Researcher: The target is a phosphopantetheine-binding protein from Streptomyces lincolnensis, and its site mixes greasy side chains with acidic ones and an arginine. How can a nanobody cover the nonpolar surface without stranding the charges around it?

The target sequence is: MDREFVEVVSSHLPFLNGRTLTASSSLRELGLDSMRSIDLLFALEDTFGASLPDEDLNDATFATAGSLWQALNAARTAAGAAGTAETAGSGT

The starting nanobody is: DVQLQESGGGLVQAGGSLRLSCAASGSLFAFLQVGWWRQAPGKEREFVARITVRGRIYLADSVKGRFTISIDSAENTLALQMNRLKPEDTAVYYCFAEGVMEYWGQGTQVTVSS

Predicted structure:
């Protein structure tokens, strides 16, 4: 997982208590709640310049640090492709 | 933690309308999405409608043009307006909210008679 991603996620986890965040870490068990998950979503999207697609706005995406990173990184890759000003649509 | 309570279900004739409401113990805007699912006897739970945290609305194909989903922010309630009801809409309707976990209401029965 990206270092900057780990720093942003860790700042939203009140129960991390200096422990190492890993891909398998349960975000809910580390104190992520529904309001914090909204704040975290927008903080990550702002930090990485990407927006998660609506189909990824679900509890599975926010289950672990790894699942959240995979969704964010996929959205970041898609945003990078769109941001290169391709004349062909990136659609399906 | 979060509690959801449905109301407004009942018996209605085909072609009729019902409005379901879901009251939440916390802000409906604190969720990644909120919405409605339904389950007919002996069938799997089926998606009906949702609103995402970005305000986008998704409806199942089977209810498009007949059902409308909305949030009343002043009342902190999620609503499902169901028009032109059909017997195949007969089901228990569940309010749900998704954040870091799924939250479900107890369900409200909707029965559409022919």
């Amino acid at each position: 997982m990206d270092r900057e991603f780990v720093e942003v996620v860790s700042s939203h986890l009140p129960f991390l208590n200096g422990r190492t965040l890993t891909a398998s870490s349960s975000l809910r068990e580390l104190g992520l709640d529904s309001m914090r998950s909204i704040d975290l979503l927008f903080a990550l999207e702002d930090t990485f310049g990407a927006s998660l697609p609506d189909e990824d706005l679900n509890d599975a995406t926010f289950a672990t640090a790894g699942s959240l990173w995979q969704a964010l990184n996929a959205a970041r890759t898609a945003a990078g492709a769109a941001g290169t000003a391709e004349t062909a649509g990136s659609g399906t | 933690d979060v509690q959801l309570q449905e109301s407004g279900g009942g018996l209605v004739q085909a072609g009729g309308s019902l409005r379901l409401s879901c009251a939440a113990s916390g802000s409906l805007f604190a969720f990644l999405q909120v919405g409605w699912w339904r389950q007919a006897p002996g069938k799997e739970r089926e998606f009906v409608a949702r609103i995402t945290v970005r305000g986008r609305i998704y409806l199942a194909d089977s209810v498009k043009g007949r059902f409308t989903i909305s949030i009343d922010s002043a009342e902190n309630t999620l609503a499902l307006q169901m028009n032109r009801l059909k017997p195949e809409d007969t089901a228990v309707y569940y309010c749900f909210a998704e954040g870091v976990m799924e939250y479900w209401g107890q369900g409200t029965q909707v029965t559409v008679s022919s």

Modeller: Every structure and outcome here is computed, with each edit's effect inferred from a predicted interface rather than measured. Numbering runs sequentially along each chain, not by an antibody scheme. Initially, the binder's CDR1 lies against target helix residues including Met35 and Ile38, CDR2 faces the target's Glu45 and Asp54, and CDR3 sits by its Arg28 and Asp59. Each mutant is compared with the current lead, beginning with this design.

Researcher: What happens with the binder edits Arg56→Tyr and Val100→Arg?

Modeller: The mutant is predicted to bind far worse. In CDR2, Arg56 forms a salt bridge with target Asp54, while Val100 in CDR3 rests on target Arg28, Leu32 and Asp33. Tyrosine cannot supply that charge, and the new arginine may repel Arg28. No reliable pose emerges, so either could be responsible.

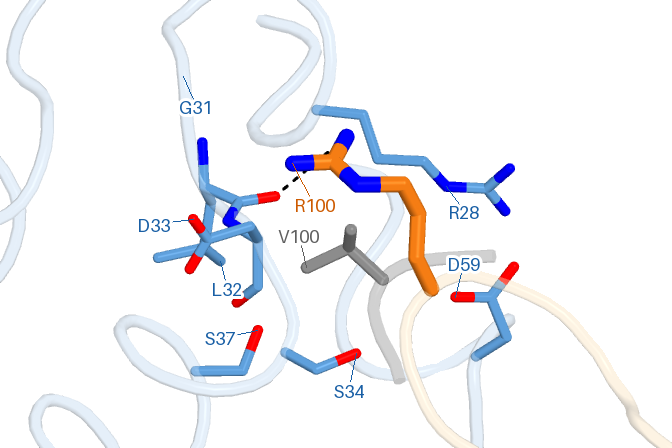
Val100→Arg near target Arg28, Leu32 and Asp33, with the old side chain gray, the new one orange and target residues blue. Only one of the repeated predictions is pictured each time, with dashes for its possible hydrogen bonds; only those that persist from model to model count as bonds in the text.

Researcher: And Val53→Ala with Glu102→Asn?

Modeller: That ranks worse, and its placement is uncertain. Val53 in CDR2 touches target Ile38, which alanine may be too short to reach. Asparagine removes a negative charge near target Asp59, but any benefit is hidden in the combined result.

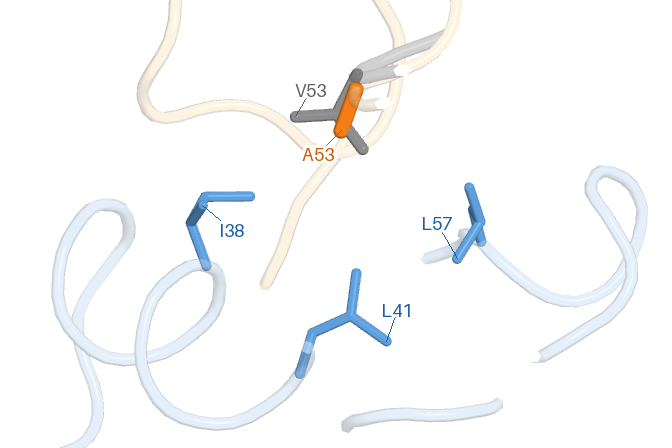
Val53→Ala beside target Ile38, Leu41 and Leu57.

Researcher: How about Arg54→Glu and Met101→Asp?

Modeller: A large predicted loss, with no dependable pose. Binder Arg54 pairs with the target's Glu45 and Asp54 and hydrogen-bonds to its Leu52 backbone. Glutamate would put an acid between acids, a likely penalty. Met101 also gives up its packing against target Arg28, an effect we cannot separate.

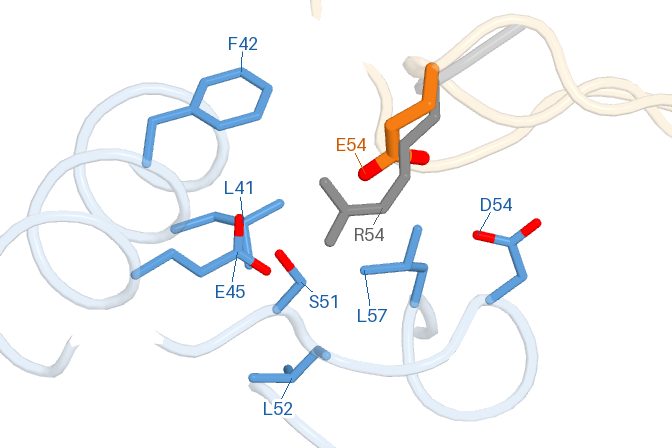
Arg54→Glu, overlaid on the earlier pose, near target Glu45, Leu52 and Asp54.

Researcher: Suppose Arg56→Tyr comes with Tyr58→Arg?

Modeller: The swap is expected to hurt badly. Both binder residues engage target Asp54, Arg56 through a salt bridge and Tyr58 through a hydrogen bond and packing. The mutant cannot be placed confidently despite keeping its net charge, suggesting that the position of each group matters.

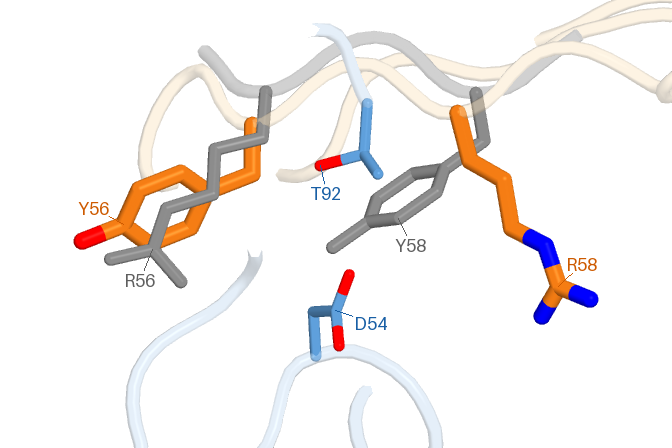
Arg56→Tyr and Tyr58→Arg around target Asp54.

Researcher: What of Leu32→Tyr and Arg54→His?

Modeller: Together they are predicted to destabilize the complex greatly, leaving the pose unresolved. The binder's Leu32 sits against target Ile38, Leu57, Asn58 and Phe62, a mostly nonpolar patch where a hydroxyl may lack a partner. Histidine, shorter than arginine and largely neutral, probably cannot span the target's acids.

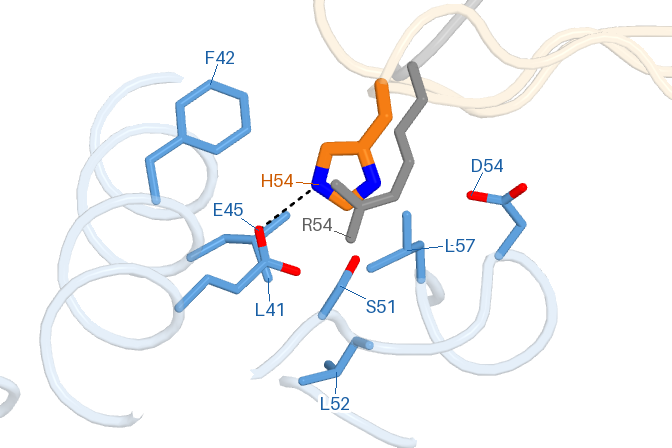
Arg54→His near target Glu45, Leu52 and Asp54.

Researcher: Then Ala30→Gly with Leu32→Phe, both in CDR1?

Modeller: This mutant is predicted to bind better and becomes the current lead. Phe32 keeps leucine's contacts and also reaches target Ser37 and Leu41. Ala30 leans on target Met35, whereas Gly30 only grazes that helix. Binder Arg54 gains a hydrogen bond to target Ser51, and binder Gly99 a backbone one to Asp59, while binder Phe31 and Gln33 lose contacts. A larger ring beside a smaller neighbor plausibly settles the loop more snugly.

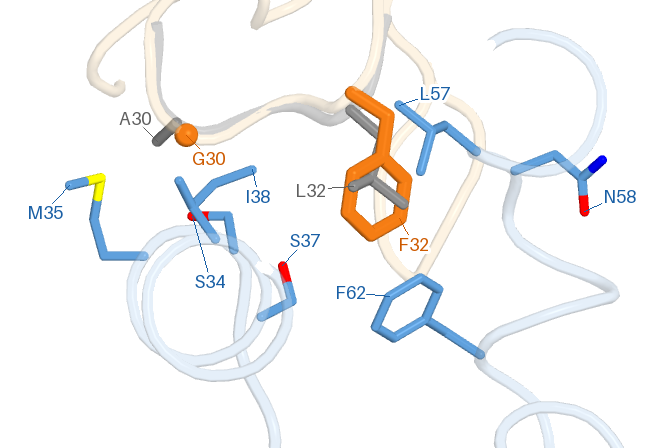
Leu32→Phe and Ala30→Gly against target Met35, Ile38, Leu57 and Phe62.

Researcher: From there, Gly30→Ser and Phe32→Leu?

Modeller: A predicted loss. Ser30 touches target Met35, and leucine no longer reaches target Ser37 or Leu41. The recently gained hydrogen bonds disappear and the earlier contacts return. That supports the glycine and phenylalanine as a pair, without showing which matters more.

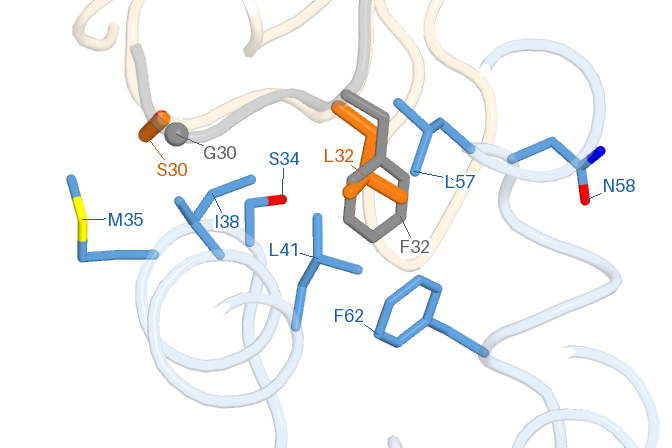
Phe32→Leu and Gly30→Ser near target Met35, Ile38 and Leu41.

Researcher: What do Gly30→Ile and Val100→Ser do?

Modeller: They rank far worse. Ile30 presses on target Ser34 and Met35. Ser100 keeps contact with target Asp33 and adds a backbone hydrogen bond with Ser34, but leaves the target's Leu32. Binder Gly99 loses its bond to Asp59. Bulk at 30 may displace the binder, or the loss of nonpolar packing at 100 may be costly.

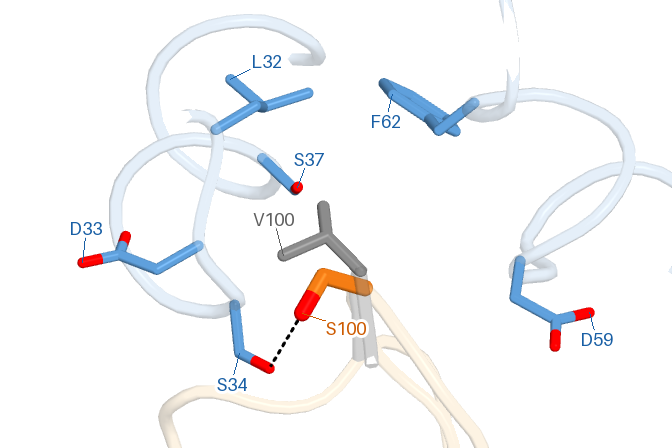
Val100→Ser near target Leu32, Asp33 and Ser34.

Researcher: And Gln33→Phe plus Tyr58→Phe?

Modeller: The pair is expected to hurt. Binder residue 33 only brushes target Leu57 either way. Phe58 lacks the hydroxyl that bonds to target Asp54, which seems the clearer cost. Several other contacts also slip, although binder Val53 picks up target Phe42.

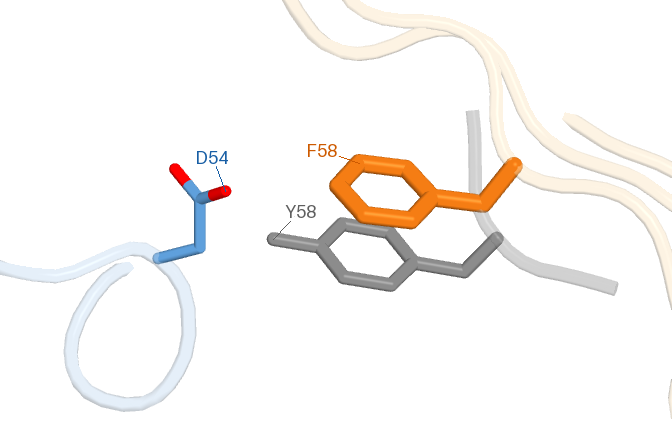
Tyr58→Phe beside target Asp54.

Researcher: In CDR3, what about Gly99→Tyr and Glu102→Gly?

Modeller: That mutant is predicted to bind much worse, with no trustworthy pose. Gly99 bonds backbone to backbone with target Asp59, a close approach that a bulky ring could obstruct. Glycine at 102 removes an acid from beside Asp59, but also removes its packing and may loosen the loop.

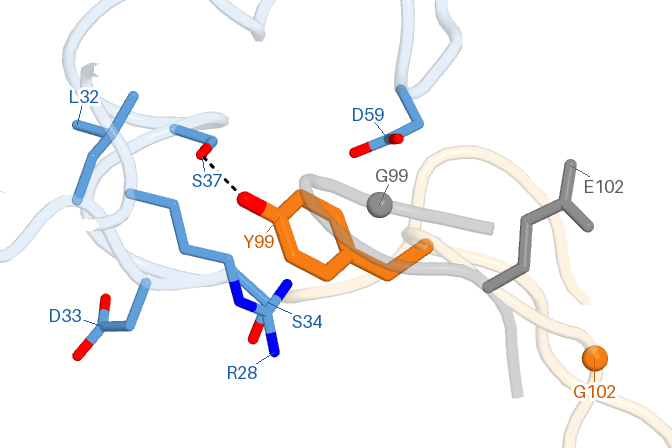
Gly99→Tyr and Glu102→Gly near target Arg28, Asp33 and Asp59.

Researcher: How do Phe32→Ile and Glu98→Arg fare?

Modeller: They bring a large predicted loss and an uncertain pose. Branched isoleucine may cover the target's Ile38, Leu57 and Phe62 less well than a flat ring. Binder Glu98 touches target Asn58 and bonds to the Asp59 backbone. Arginine looks complementary to Asp59 in charge, but may not fit there.

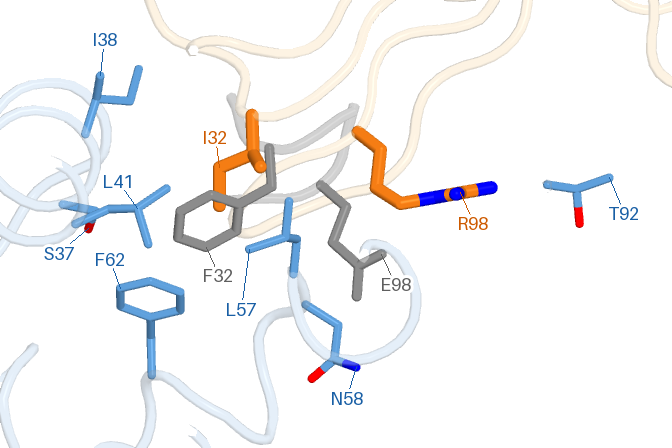
Phe32→Ile and Glu98→Arg near target Ile38, Leu57, Asn58 and Phe62.

Researcher: And Phe32→Ser with that same Glu98→Arg?

Modeller: It also ranks far below the current lead, without a settled pose. Small, polar serine would leave the target's nonpolar patch poorly covered. Since both mutants contain Arg98, however, neither isolates position 32.

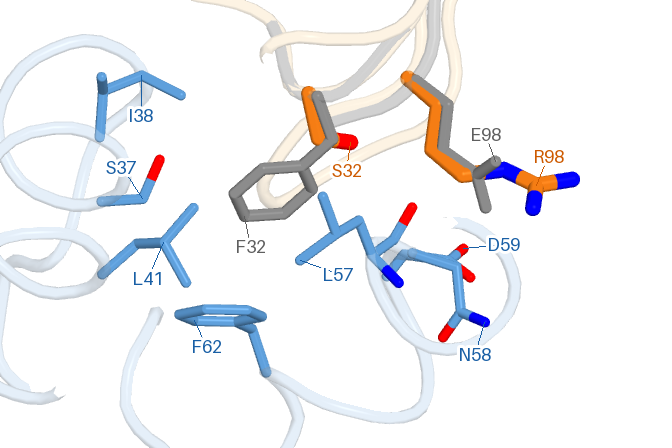
Phe32→Ser and Glu98→Arg, overlaid on the earlier pose, near target Ile38, Asn58, Asp59 and Phe62.

Researcher: What follows from Phe29→Ser and Glu102→Lys?

Modeller: They are predicted to stabilize the complex, and both join the current lead. Binder residue 29 scarcely meets target Met35 and Ile38 before or after. Lys102 lies against target Asp59 as glutamate does, but with the opposite charge, the likelier explanation. Binder Gln33 regains its bond to the target's Leu57 backbone, while Arg54 loses its bond to Ser51.

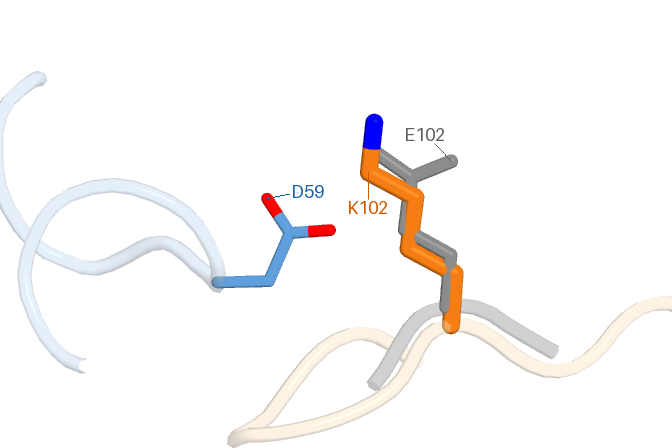
Glu102→Lys beside target Asp59.

Researcher: What about Glu98→Asp with Met101→Glu?

Modeller: A predicted gain, so this becomes the current lead. The shorter Asp98 withdraws from target Asn58 and Asp59, probably easing repulsion. Glu101 rests on target Arg28 as methionine does, now with a complementary charge, though no salt bridge appears. Binder Val100 adds target Ser37 and Phe62, and Arg54 recovers Ser51, while Phe32, Gln33 and Thr52 each give up some contact. Neither edit can take sole credit.

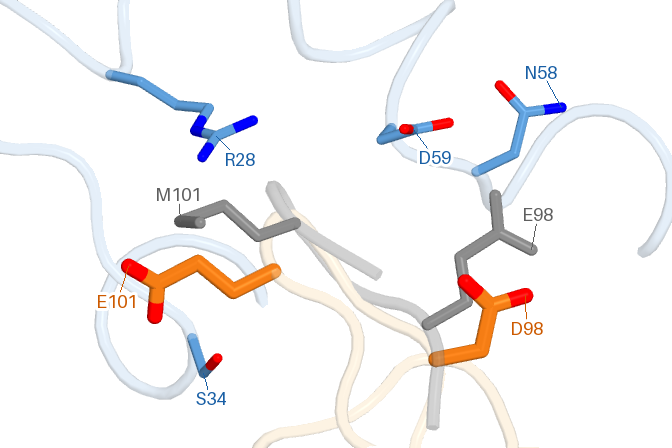
Met101→Glu and Glu98→Asp near target Arg28, Asn58 and Asp59.

Researcher: Now Phe32→Tyr and Val53→Pro?

Modeller: These are expected to hurt severely, and no convincing pose remains. Tyrosine again brings a hydroxyl to the patch around target Leu57 and Phe62. Proline replaces a valine nestled against target Ile38 and Phe42, and could distort CDR2 just before binder Arg54.

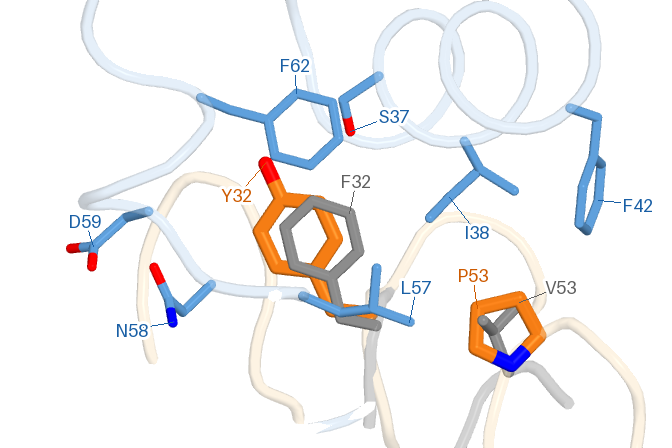
Phe32→Tyr and Val53→Pro near target Ile38, Phe42, Leu57 and Phe62.

Researcher: And Gly30→Pro with Arg54→Lys?

Modeller: The mutant is predicted to bind worse. Pro30 contacts target Ser34 and Met35, which glycine only skims. Lys54 retains the target's Glu45, Ser51 and Leu52 and adds packing on Phe42 and Leu57, but misses Asp54. Binder Arg56 loses its salt bridge to Asp54 too. Arginine's broad, forked tip seems better suited to spanning both acids, though proline may contribute to the loss.

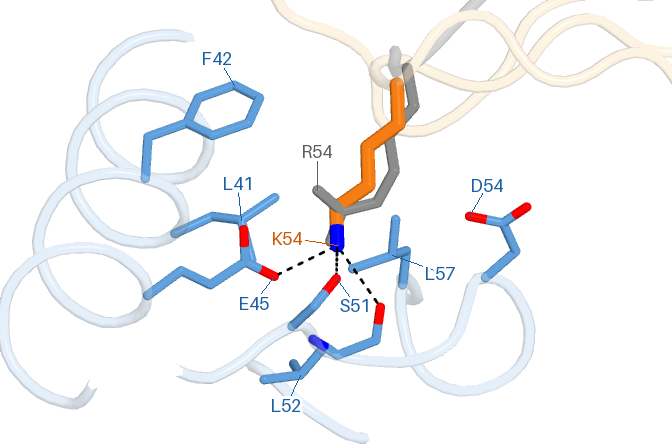
Arg54→Lys near target Phe42, Glu45, Ser51 and Asp54.

Researcher: What happens with Thr52→Tyr and Lys102→Tyr?

Modeller: The mutant ranks far worse and has no reliable placement. In the current lead, binder Lys102 forms a salt bridge with target Asp59, which tyrosine cannot reproduce. Thr52 only just reaches target Asp54, and a large ring there might crowd the neighboring CDR2 contacts.

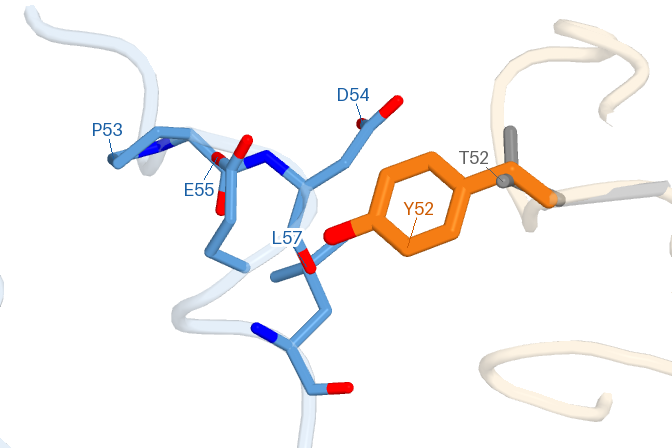
Thr52→Tyr, overlaid on the earlier pose, near target Pro53, Asp54 and Leu57.

Researcher: Which design comes out best overall?

Modeller: The one carrying Phe29→Ser, Ala30→Gly, Leu32→Phe, Glu98→Asp, Met101→Glu and Glu102→Lys. It ranks far better than the start and has a confidently predicted interface, though real binding is unknown.

Its sequence is: DVQLQESGGGLVQAGGSLRLSCAASGSLSGFFQVGWWRQAPGKEREFVARITVRGRIYLADSVKGRFTISIDSAENTLALQMNRLKPEDTAVYYCFADGVEKYWGQGTQVTVSS

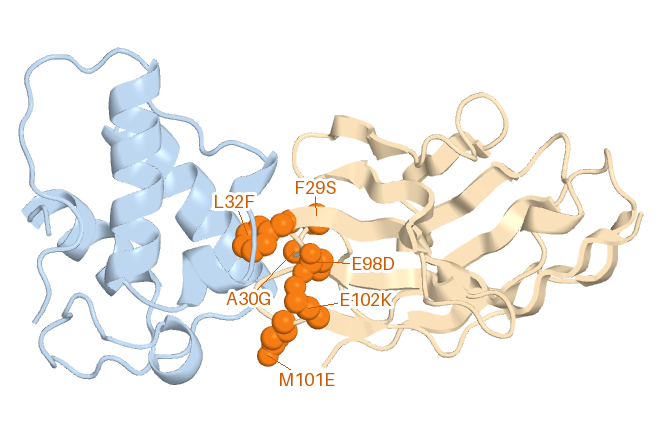
The whole final complex, with the target pale blue, the binder pale orange and side chains that differ from the start as orange spheres.

Researcher: So what does this target want from a binder?

Modeller: The predictions favor a nonpolar center bordered by matched charges, with the caveat that every edit comes paired with another. At the center, they favor binder Phe32 on target Ile38, Leu57 and Phe62, with glycine at 30 and Val53 against target Ile38 and Phe42. In CDR2, they favor Arg54 spanning target Glu45 and Asp54, with Arg56 and the Tyr58 hydroxyl also engaging Asp54. In CDR3, they favor a compact, nonpolar Val100, Glu101 beside target Arg28, Lys102 paired with target Asp59, and a short Asp98 that stays clear. They argue against bulk at binder positions 30, 52 and 99, polar groups at 32, arginine at 98 or 100, replacing either Arg54 or Arg56, and pointing acids at the target's own acids.